Biochemist: The target is a ketosteroid isomerase-like protein from Bacteroidota: MRTKKSFIAITLTVISLFHLSHSHAQSKSNLEEAKKDIAASNAVFHQSFFKNDSSIFINCYTDDACLMAPNSPMACGREGIANFFRAGYNAGARSGKLVTTEIYGDGIEFVTEVGWGQVFDKNGTLIDEAKYLVLWKKTAKGWKMYRDSFSSNWRPK

The starting design is an 84-residue minibinder: MRIYFGDGDDGGFFDAEFMFDALEARFGPDWLSRTFEEVKAVVDTVFDIAEENMDRPPDDPDAERAAFRADLRARFERERREAA

Predicted complex (target, then binder):
């Protein structure tokens, strides 16, 4: 939840513009730290998924996360999400791209990531392309995916 | 031919297209300018709807998907009007 107290701190920074500067810098620092954690988590997910190692990539999610994905039932929890991505690997996913377009929020409890991705088979053939939106949650163990959703640019026949 | 990322034969039909539909219907094309709390409320609602409907196998997936997308848009368009 974004608090109005950072906005109210404007009166505290009347003590000096220096304090207002520090309050704004702290808020930007929180979001920038979230961006770094998310980029690191996306890299871990990418490496472990394309090795079919659910023991690693499932830790990029909260324990109560849900994933909304095309042509599949919504998958929730560690086992449900791991099974979904393992099925994707078994169907031929071998490499891919995840490209973050936007991350927004105050970097305190939740942030939203919007982006796109591509998945390739063992021959380098593009087999899926998607837009995604992820709601990330700050946990004691870092930023983790809480609500994940993606589409497919291709419709099933 | 397309390779499904999930289990396409038994799957539901909720995905990020529903999320983007809902956000645009609720806030217009500039929904990225909304506060995080406003966006989260829509995200939570769409996931709740999907959870309530996740085990309903579609008889006509394309038609039922289109109908659900229309219903979702109408819901959030109504909420937009009521909030104005």
């Amino acid at each position: 939840m974004r608090t109005k107290k950072s906005f109210i701190a404007i009166t505290l920074t009347v003590i000096s513009l220096f304090h207002l500067s520090h309050s704004h810098a702290q808020s930007k620092s929180n979001l920038e730290e979230a961006k770094k954690d998310i980029a690191a988590s996306n890299a871990v997910f990418h490496q472990s998924f394309f090795k079919n190692d659910s023991s690693i990539f499932i830790n990029c999610y909260t324990d109560d996360a849900c994933l909304m994905a095309p042509n599949s039932p919504m998958a929730c929890g560690r086992e449900g999400i791991a099974n979904f991505f393992r099925a994707g690997y078994n169907a031929g996913a071998r490499s891919g791209k995840l490209v973050t377009t936007e991350i927004y929020g105050d970097g305190i409890e939740f942030v939203t990531e919007v982006g796109w991705g591509q998945v390739f088979d063992k021959n380098g053939t593009l087999i899926d392309e998607a837009k995604y939106l992820v709601l990330w949650k700050k946990t004691a163990k870092g930023w983790k995916m809480y609500r994940d959703s993606f589409s497919s640019n291709w419709r099933p026949k | 031919m397309r390779i499904y990322f999930g289990d396409g034969d038994d799957g539901g039909f909720f995905d990020a297209e529903f999320m983007f539909d809902a956000l645009e219907a609720r806030f217009g094309p500039d929904w990225l300018s909304r506060t995080f709390e406003e966006v989260k409320a829509v995200v939570d609602t769409v996931f709740d709807i999907a959870e309530e409907n996740m085990d309903r196998p579609p008889d006509d997936p394309d038609a039922e998907r289109a109908a659900f997308r229309a219903d979702l848009r109408a819901r959030f368009e109504r909420e937009r009007r009521e909030a104005a």

Where does it sit?

Structural biologist: Across the target's strands and adjoining loops, on a largely hydrophobic surface that includes Met68, Met74, Phe110, Leu133 and Leu135. The binder uses its N-terminal loop and first two helices. Every structure and outcome here is computed, not measured.

Biochemist: Does the design with A50R and M54F bind more strongly or more weakly than the start?

Structural biologist: Far more weakly, by prediction. Binder Ala50 in helix 2 and Met54 in the following loop both rest against target Met74, and the variant has no reliable placement. The larger side chains may crowd that patch, but neither mutation can be blamed alone.

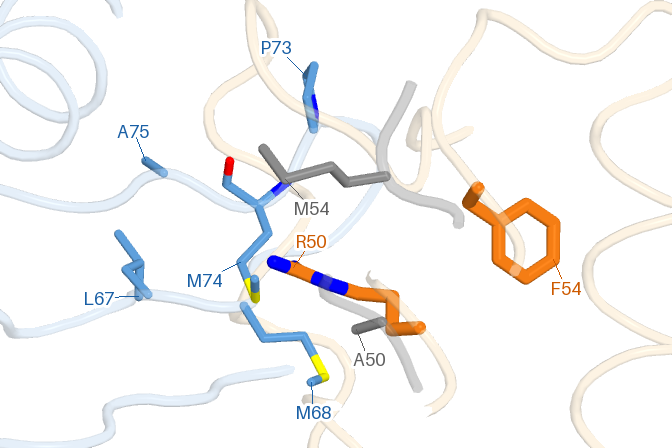
A50R and M54F overlaid on the earlier pose, with old side chains gray, new ones orange, and target residues including Met68 and Met74 blue. These views use one predicted model apiece and draw its polar contacts as dashes; some don't hold up in repeat predictions, and the text doesn't count them.

Biochemist: Is binding impaired by K40D?

Structural biologist: Yes, severely, in the prediction. Binder Lys40, in helix 2, lies against target Phe110 and Leu135; with aspartate, no dependable complex emerges. Lysine's long hydrocarbon stem probably suits these greasy neighbours better than a short, charged side chain.

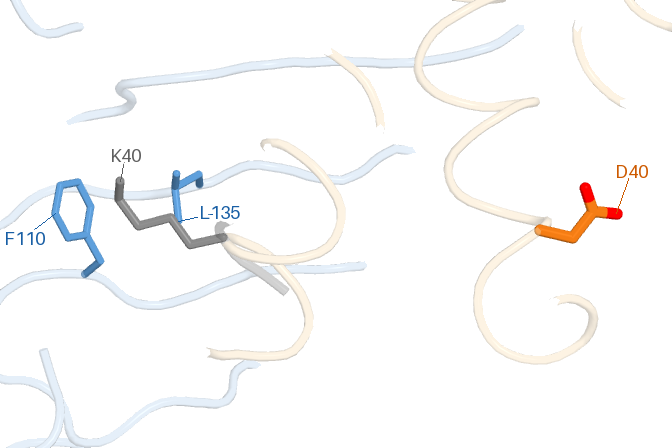
K40D overlaid on the earlier pose, beside target Phe110 and Leu135.

Biochemist: With K40F and V43I, is binding increased, decreased or unchanged?

Structural biologist: Predicted binding is greatly decreased. Binder Lys40 and Val43, a helical turn apart, share target Leu135, and their replacements cannot be placed with confidence. Hydrophobicity alone seems insufficient here; shape may matter too.

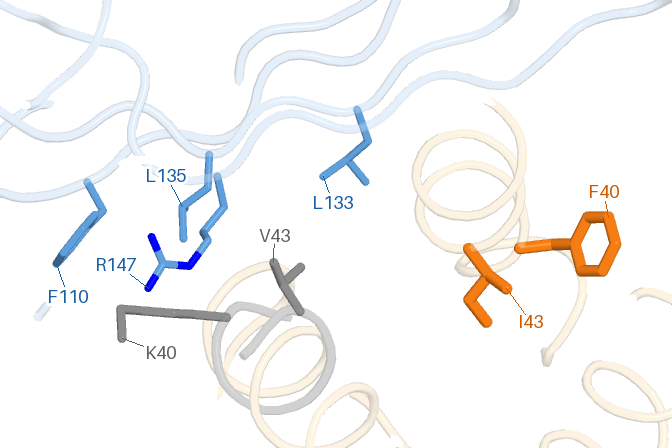
K40F and V43I overlaid on the earlier pose, near target Phe110, Leu135 and Arg147.

Biochemist: True or false: the design with A16T and L32E binds about as well as the running best?

Structural biologist: False; it is predicted to bind far worse. Binder Ala16, in helix 1, nestles against target Ser149, Phe150 and Ser151, sharing a backbone hydrogen bond with Phe150. Binder Leu32, in a loop, touches target Tyr104. The variant's placement is uncertain, and either mutation could be responsible.

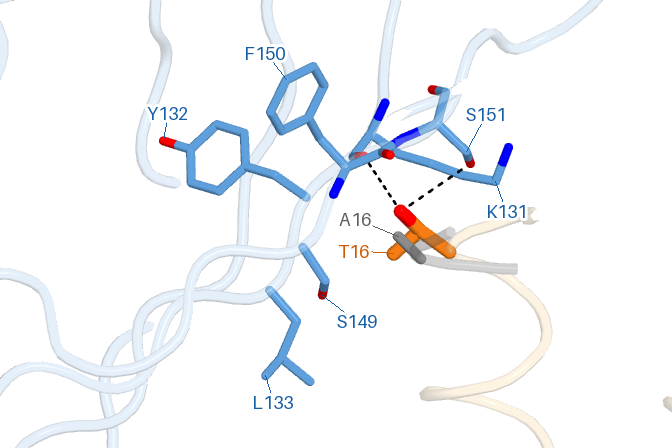
A16T beside target Ser149, Phe150 and Ser151.

Biochemist: Would you expect F36V to destabilise the complex?

Structural biologist: No, I'd expect a much more stable complex, and this becomes the running best. Binder Phe36, in helix 2, contacts target Gly105, Phe110, Val111 and Leu135. Valine keeps only Phe110 and Val111, while binder Val43 gains target Arg147. Removing the ring may let the helix settle better, despite bringing binder Glu37 near target Asp106, a like charge.

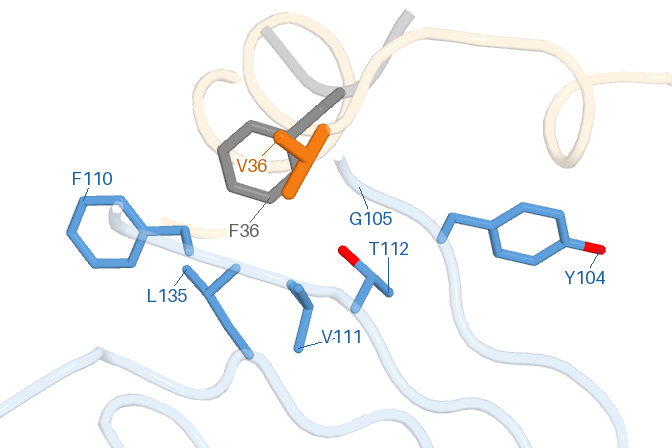
F36V beside target Gly105, Phe110, Val111 and Leu135.

Biochemist: Do Y4S and D7S make a poorer binder than the running best?

Structural biologist: No, a predicted equivalent, so neither is kept. In the binder's N-terminal loop, Tyr4 leans on target Asn71 and Asp7 grazes it. Both serines only brush the target, suggesting that the tyrosine contact contributes little.

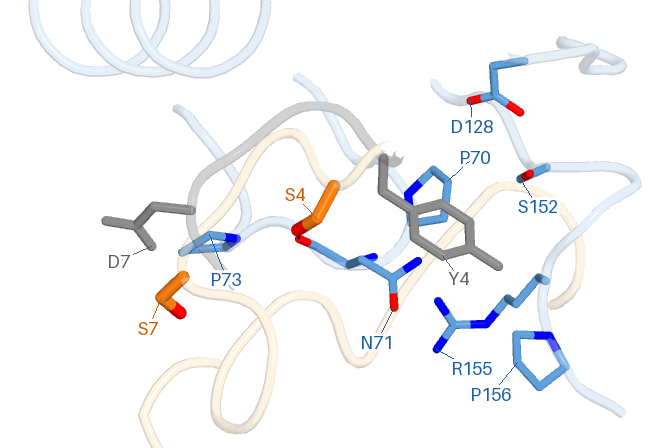
Y4S and D7S near target Asn71, Pro73 and Pro156.

Biochemist: Which better describes the design with E17R and M19Y, stronger or weaker?

Structural biologist: Much weaker, as modelled. In binder helix 1, Glu17 skims target Ser151 and Ser152, while Met19 meets target Leu133. No convincing arrangement emerges afterwards. A rigid ring may fit poorly where methionine bends, or the charge reversal may hurt.

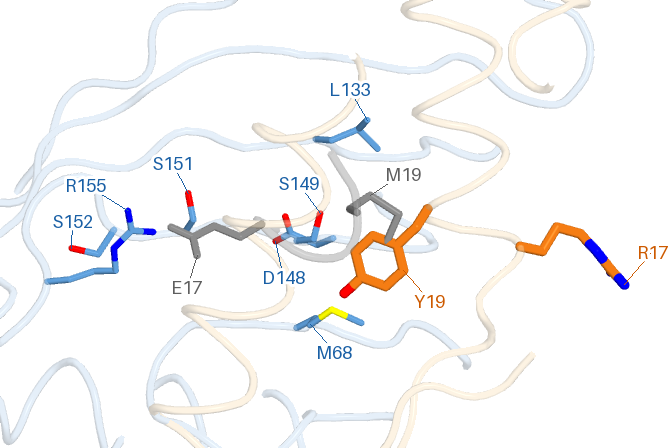
E17R and M19Y overlaid on the earlier pose, near target Leu133, Ser151 and Arg155.

Biochemist: Does D7E impair binding?

Structural biologist: No, predicted binding is preserved, and the running best stands. The binder's loop residue trades a glancing contact with target Asn71 for one with Pro73, so its extra length seems unimportant.

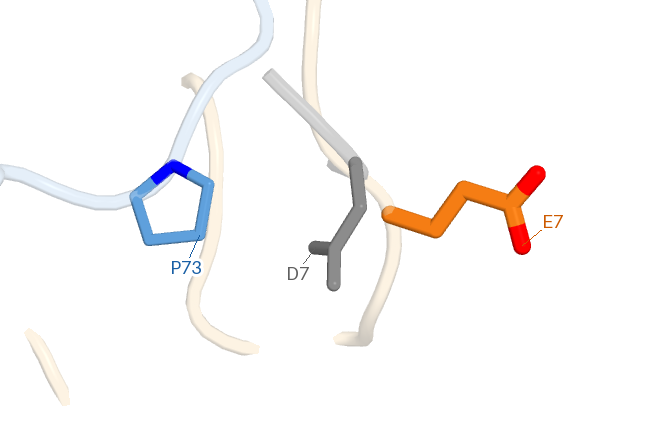
D7E near target Pro73.

Biochemist: How would you classify binding with L32R and M54Q: increased, decreased or unchanged?

Structural biologist: Increased, by prediction, and both are carried forward. Binder Leu32 hardly reaches target Tyr104 in the running best, whereas arginine hydrogen-bonds to it and forms a salt bridge with target Glu102. Binder Gln54 keeps target Met74 and adds Pro73. Elsewhere, binder Asp44 gains a salt bridge to target Arg147. These polar pairings plausibly help, though the mutations' contributions cannot be separated.

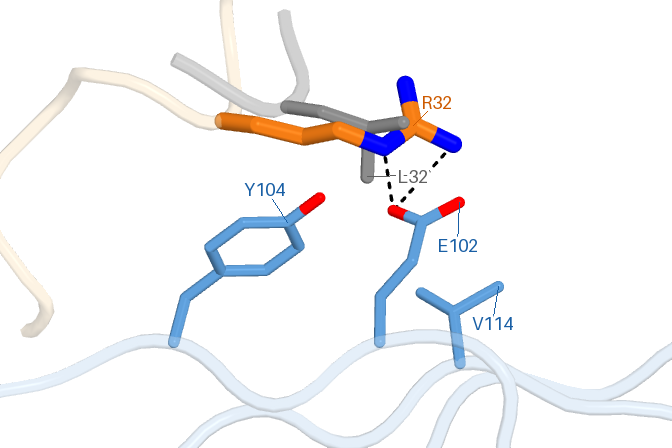
L32R beside target Glu102, Tyr104 and Val114.

Biochemist: Suppose I claim that E17R with F47L leaves binding about the same. True or false?

Structural biologist: False; computed binding is far worse. Binder Phe47, in helix 2, spans target Cys66, Leu67, Met68, Met74 and Arg147, a patch leucine may underfill. Binder Glu17 sits near target Arg155, which could repel an arginine. Without a trustworthy structure for the variant, both explanations stay open.

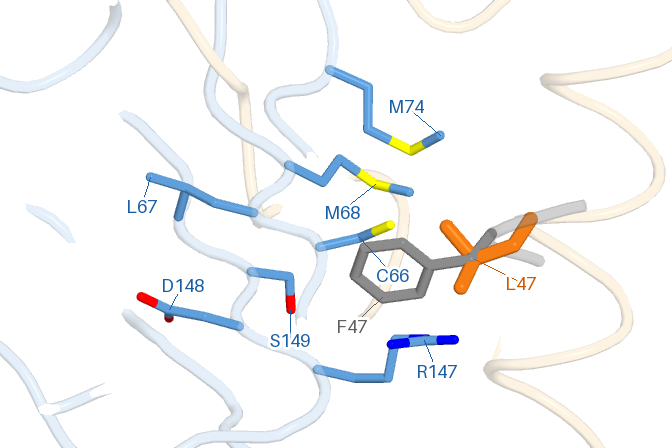
F47L overlaid on the earlier pose, among target Cys66, Met68, Met74 and Arg147.

Biochemist: Is E51Y likely to destabilise the complex?

Structural biologist: Yes, the predicted destabilisation is large. Binder Glu51, in helix 2, lies along target Met74, and the tyrosine design finds no clear binding position. Aromatic rings often pair well with methionine, but this one may lack room.

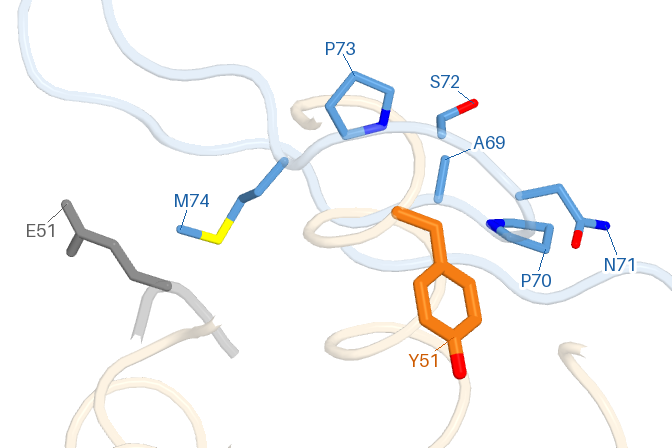
E51Y overlaid on the earlier pose, near target Ser72, Pro73 and Met74.

Biochemist: Is the E17D design a poorer binder?

Structural biologist: Yes, it is predicted to be poorer. Binder Glu17 only grazes target Ser151 and Arg155, whereas aspartate forms a salt bridge with target Lys131. However, the bridge between binder Asp44 and target Arg147 disappears, so the local gain may cost a better fit elsewhere.

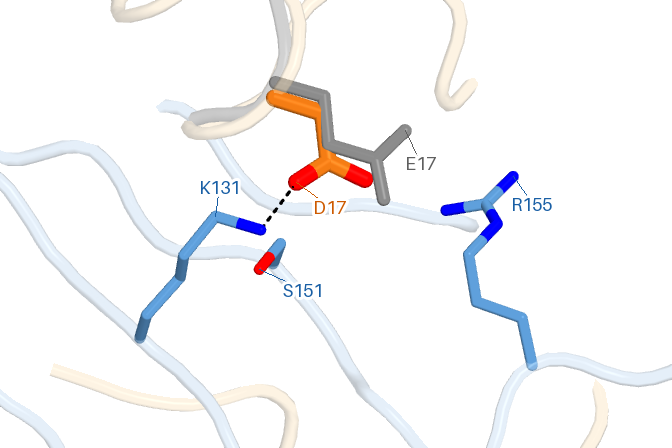
E17D near target Lys131, Ser151 and Arg155.

Biochemist: Do R2Q and E17K give a stronger binder or a weaker one?

Structural biologist: A weaker one, in the model. Arg2, in the binder's loop, contacts target Trp154 and Arg155; glutamine retains only Trp154. Binder residue 17 remains peripheral as lysine, and binder Asp44 again loses its salt bridge. Either mutation might account for the decline.

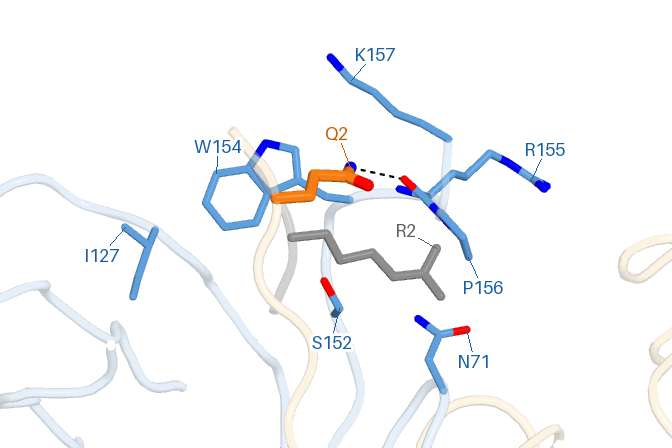
R2Q beside target Ser152, Trp154 and Arg155.

Biochemist: Is binding impaired by Y4W with V36G?

Structural biologist: Not at all; predicted binding is enhanced, making this the running best. Binder Tyr4 rests on target Asn71 and Pro156, while tryptophan merely skims Pro70 and Pro156. Glycine gives up valine's packing against target Phe110 and Val111, but binder Glu37 now reaches Phe110. Binder Trp31 shifts from target Leu133 to Tyr104, and binder Arg32 loses its salt bridge. The mutated residues' own contacts don't explain the gain; repacking nearby might.

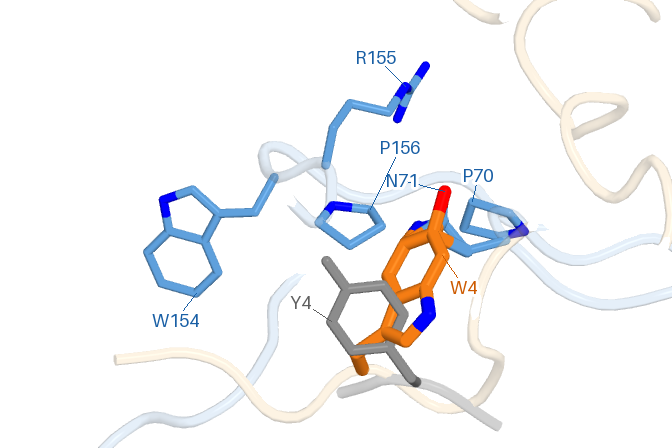
Y4W near target Pro70, Asn71 and Pro156.

Biochemist: Do F5V and A16W increase binding, decrease it or leave it unchanged?

Structural biologist: They decrease it, by prediction. Phe5, in the binder's loop, meets the target's helical Phe84 and Gly88; valine contacts target Asp128 instead. Binder Trp16 reaches further, to target Lys131, Tyr132 and Leu133, but exchanges alanine's backbone hydrogen bond with Phe150 for a bond to Tyr132's backbone. Binder Gly12 also loses its backbone bond to target Ser72. The added contacts apparently don't repay these losses.

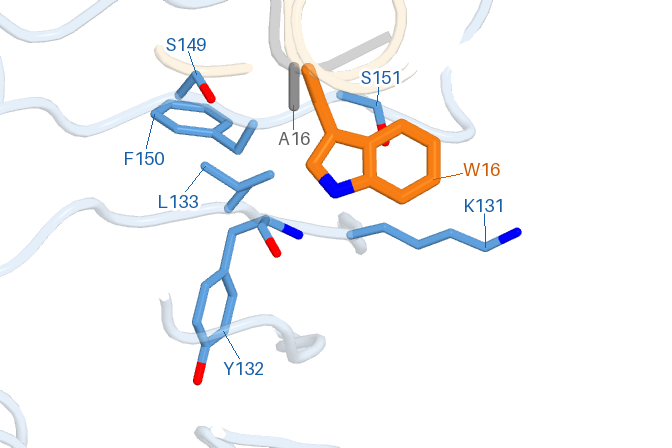
A16W among target Lys131, Tyr132, Leu133 and Phe150.

Biochemist: The design with F14L and D15S matches the running best: true or false?

Structural biologist: False; modelled binding is worse. Both binder loop positions keep their partners, target Met68 for residue 14 and target Pro70 and Ser151 for residue 15. The contacts therefore offer no explanation, though smaller side chains may cover those partners less fully.

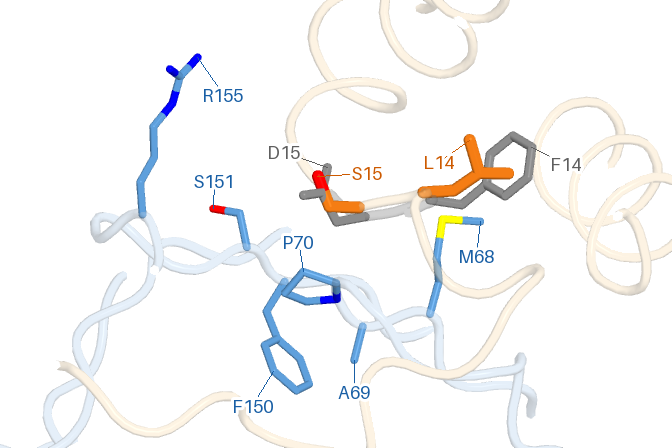
F14L and D15S beside target Met68, Pro70 and Ser151.

Biochemist: Would D10T and R65K destabilise the complex?

Structural biologist: No, expected stability is about the same, and neither is kept. Binder loop residue 10 loosens its contact with target Pro73, while residue 65, in binder helix 3, no longer holds a positive charge near target Arg155. These effects may be small or may cancel.

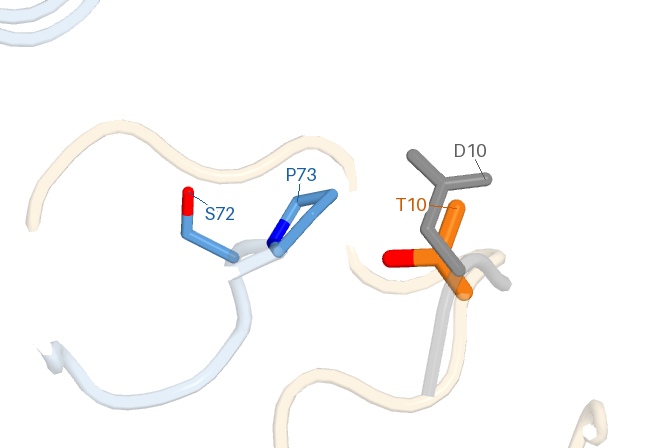
D10T beside target Ser72 and Pro73.

Biochemist: Does F13Y make a poorer binder?

Structural biologist: No, an equivalent one by prediction, so the running best stands. Neither ring at this binder loop position makes a lasting target contact. Binder Gly12 loses its backbone bond to target Ser72, apparently at little cost.

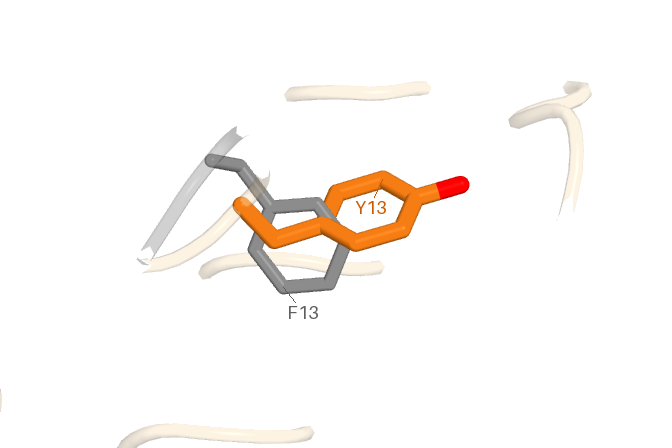
F13Y, with no target residue close enough to be drawn.

Biochemist: Which design is best overall?

Structural biologist: The one carrying Y4W, L32R, F36G and M54Q, predicted to bind far better than the start, with a confidently modelled interface: MRIWFGDGDDGGFFDAEFMFDALEARFGPDWRSRTGEEVKAVVDTVFDIAEENQDRPPDDPDAERAAFRADLRARFERERREAA

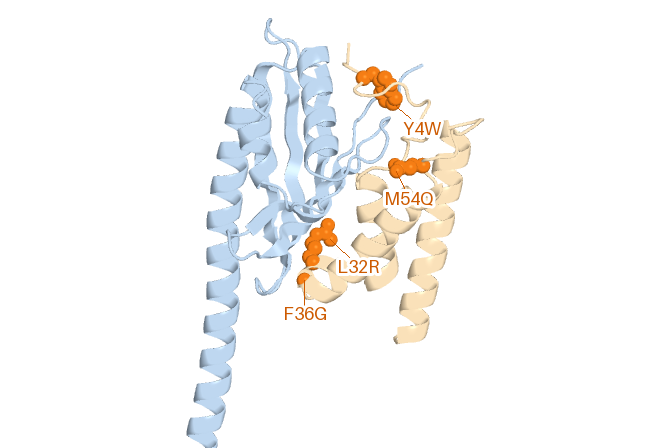
The final complex, with the target pale blue, the binder pale orange and side chains that differ from the start as orange spheres.

Biochemist: What does this target want from a binder?

Structural biologist: The predictions favor closely fitted hydrophobic coverage: binder Phe47 over target Met68 and Met74, binder Phe14 on target Met68, binder Met19 and Phe20 on target Leu133, and binder Phe5 on target Phe84. They also favor a long lysine at binder position 40 against target Phe110 and Leu135, and a small alanine at 16, bonded through its backbone to target Phe150. Much of this rests on contacts and paired mutations, so individual contributions are uncertain.

The clearest single gain comes from shrinking binder position 36 to valine, and glycine does better still when paired with Trp4. Long polar side chains suit binder positions 32 and 54, where arginine hydrogen-bonds to target Tyr104 and glutamine to the backbone of target Met74.

On the binder, the predictions argue against aspartate at 40 or 17 and tyrosine at 51, and more tentatively against positive charge at 17 or extra bulk around target Met74 and Leu135. They favor the fit of the whole interface over any one added contact or salt bridge.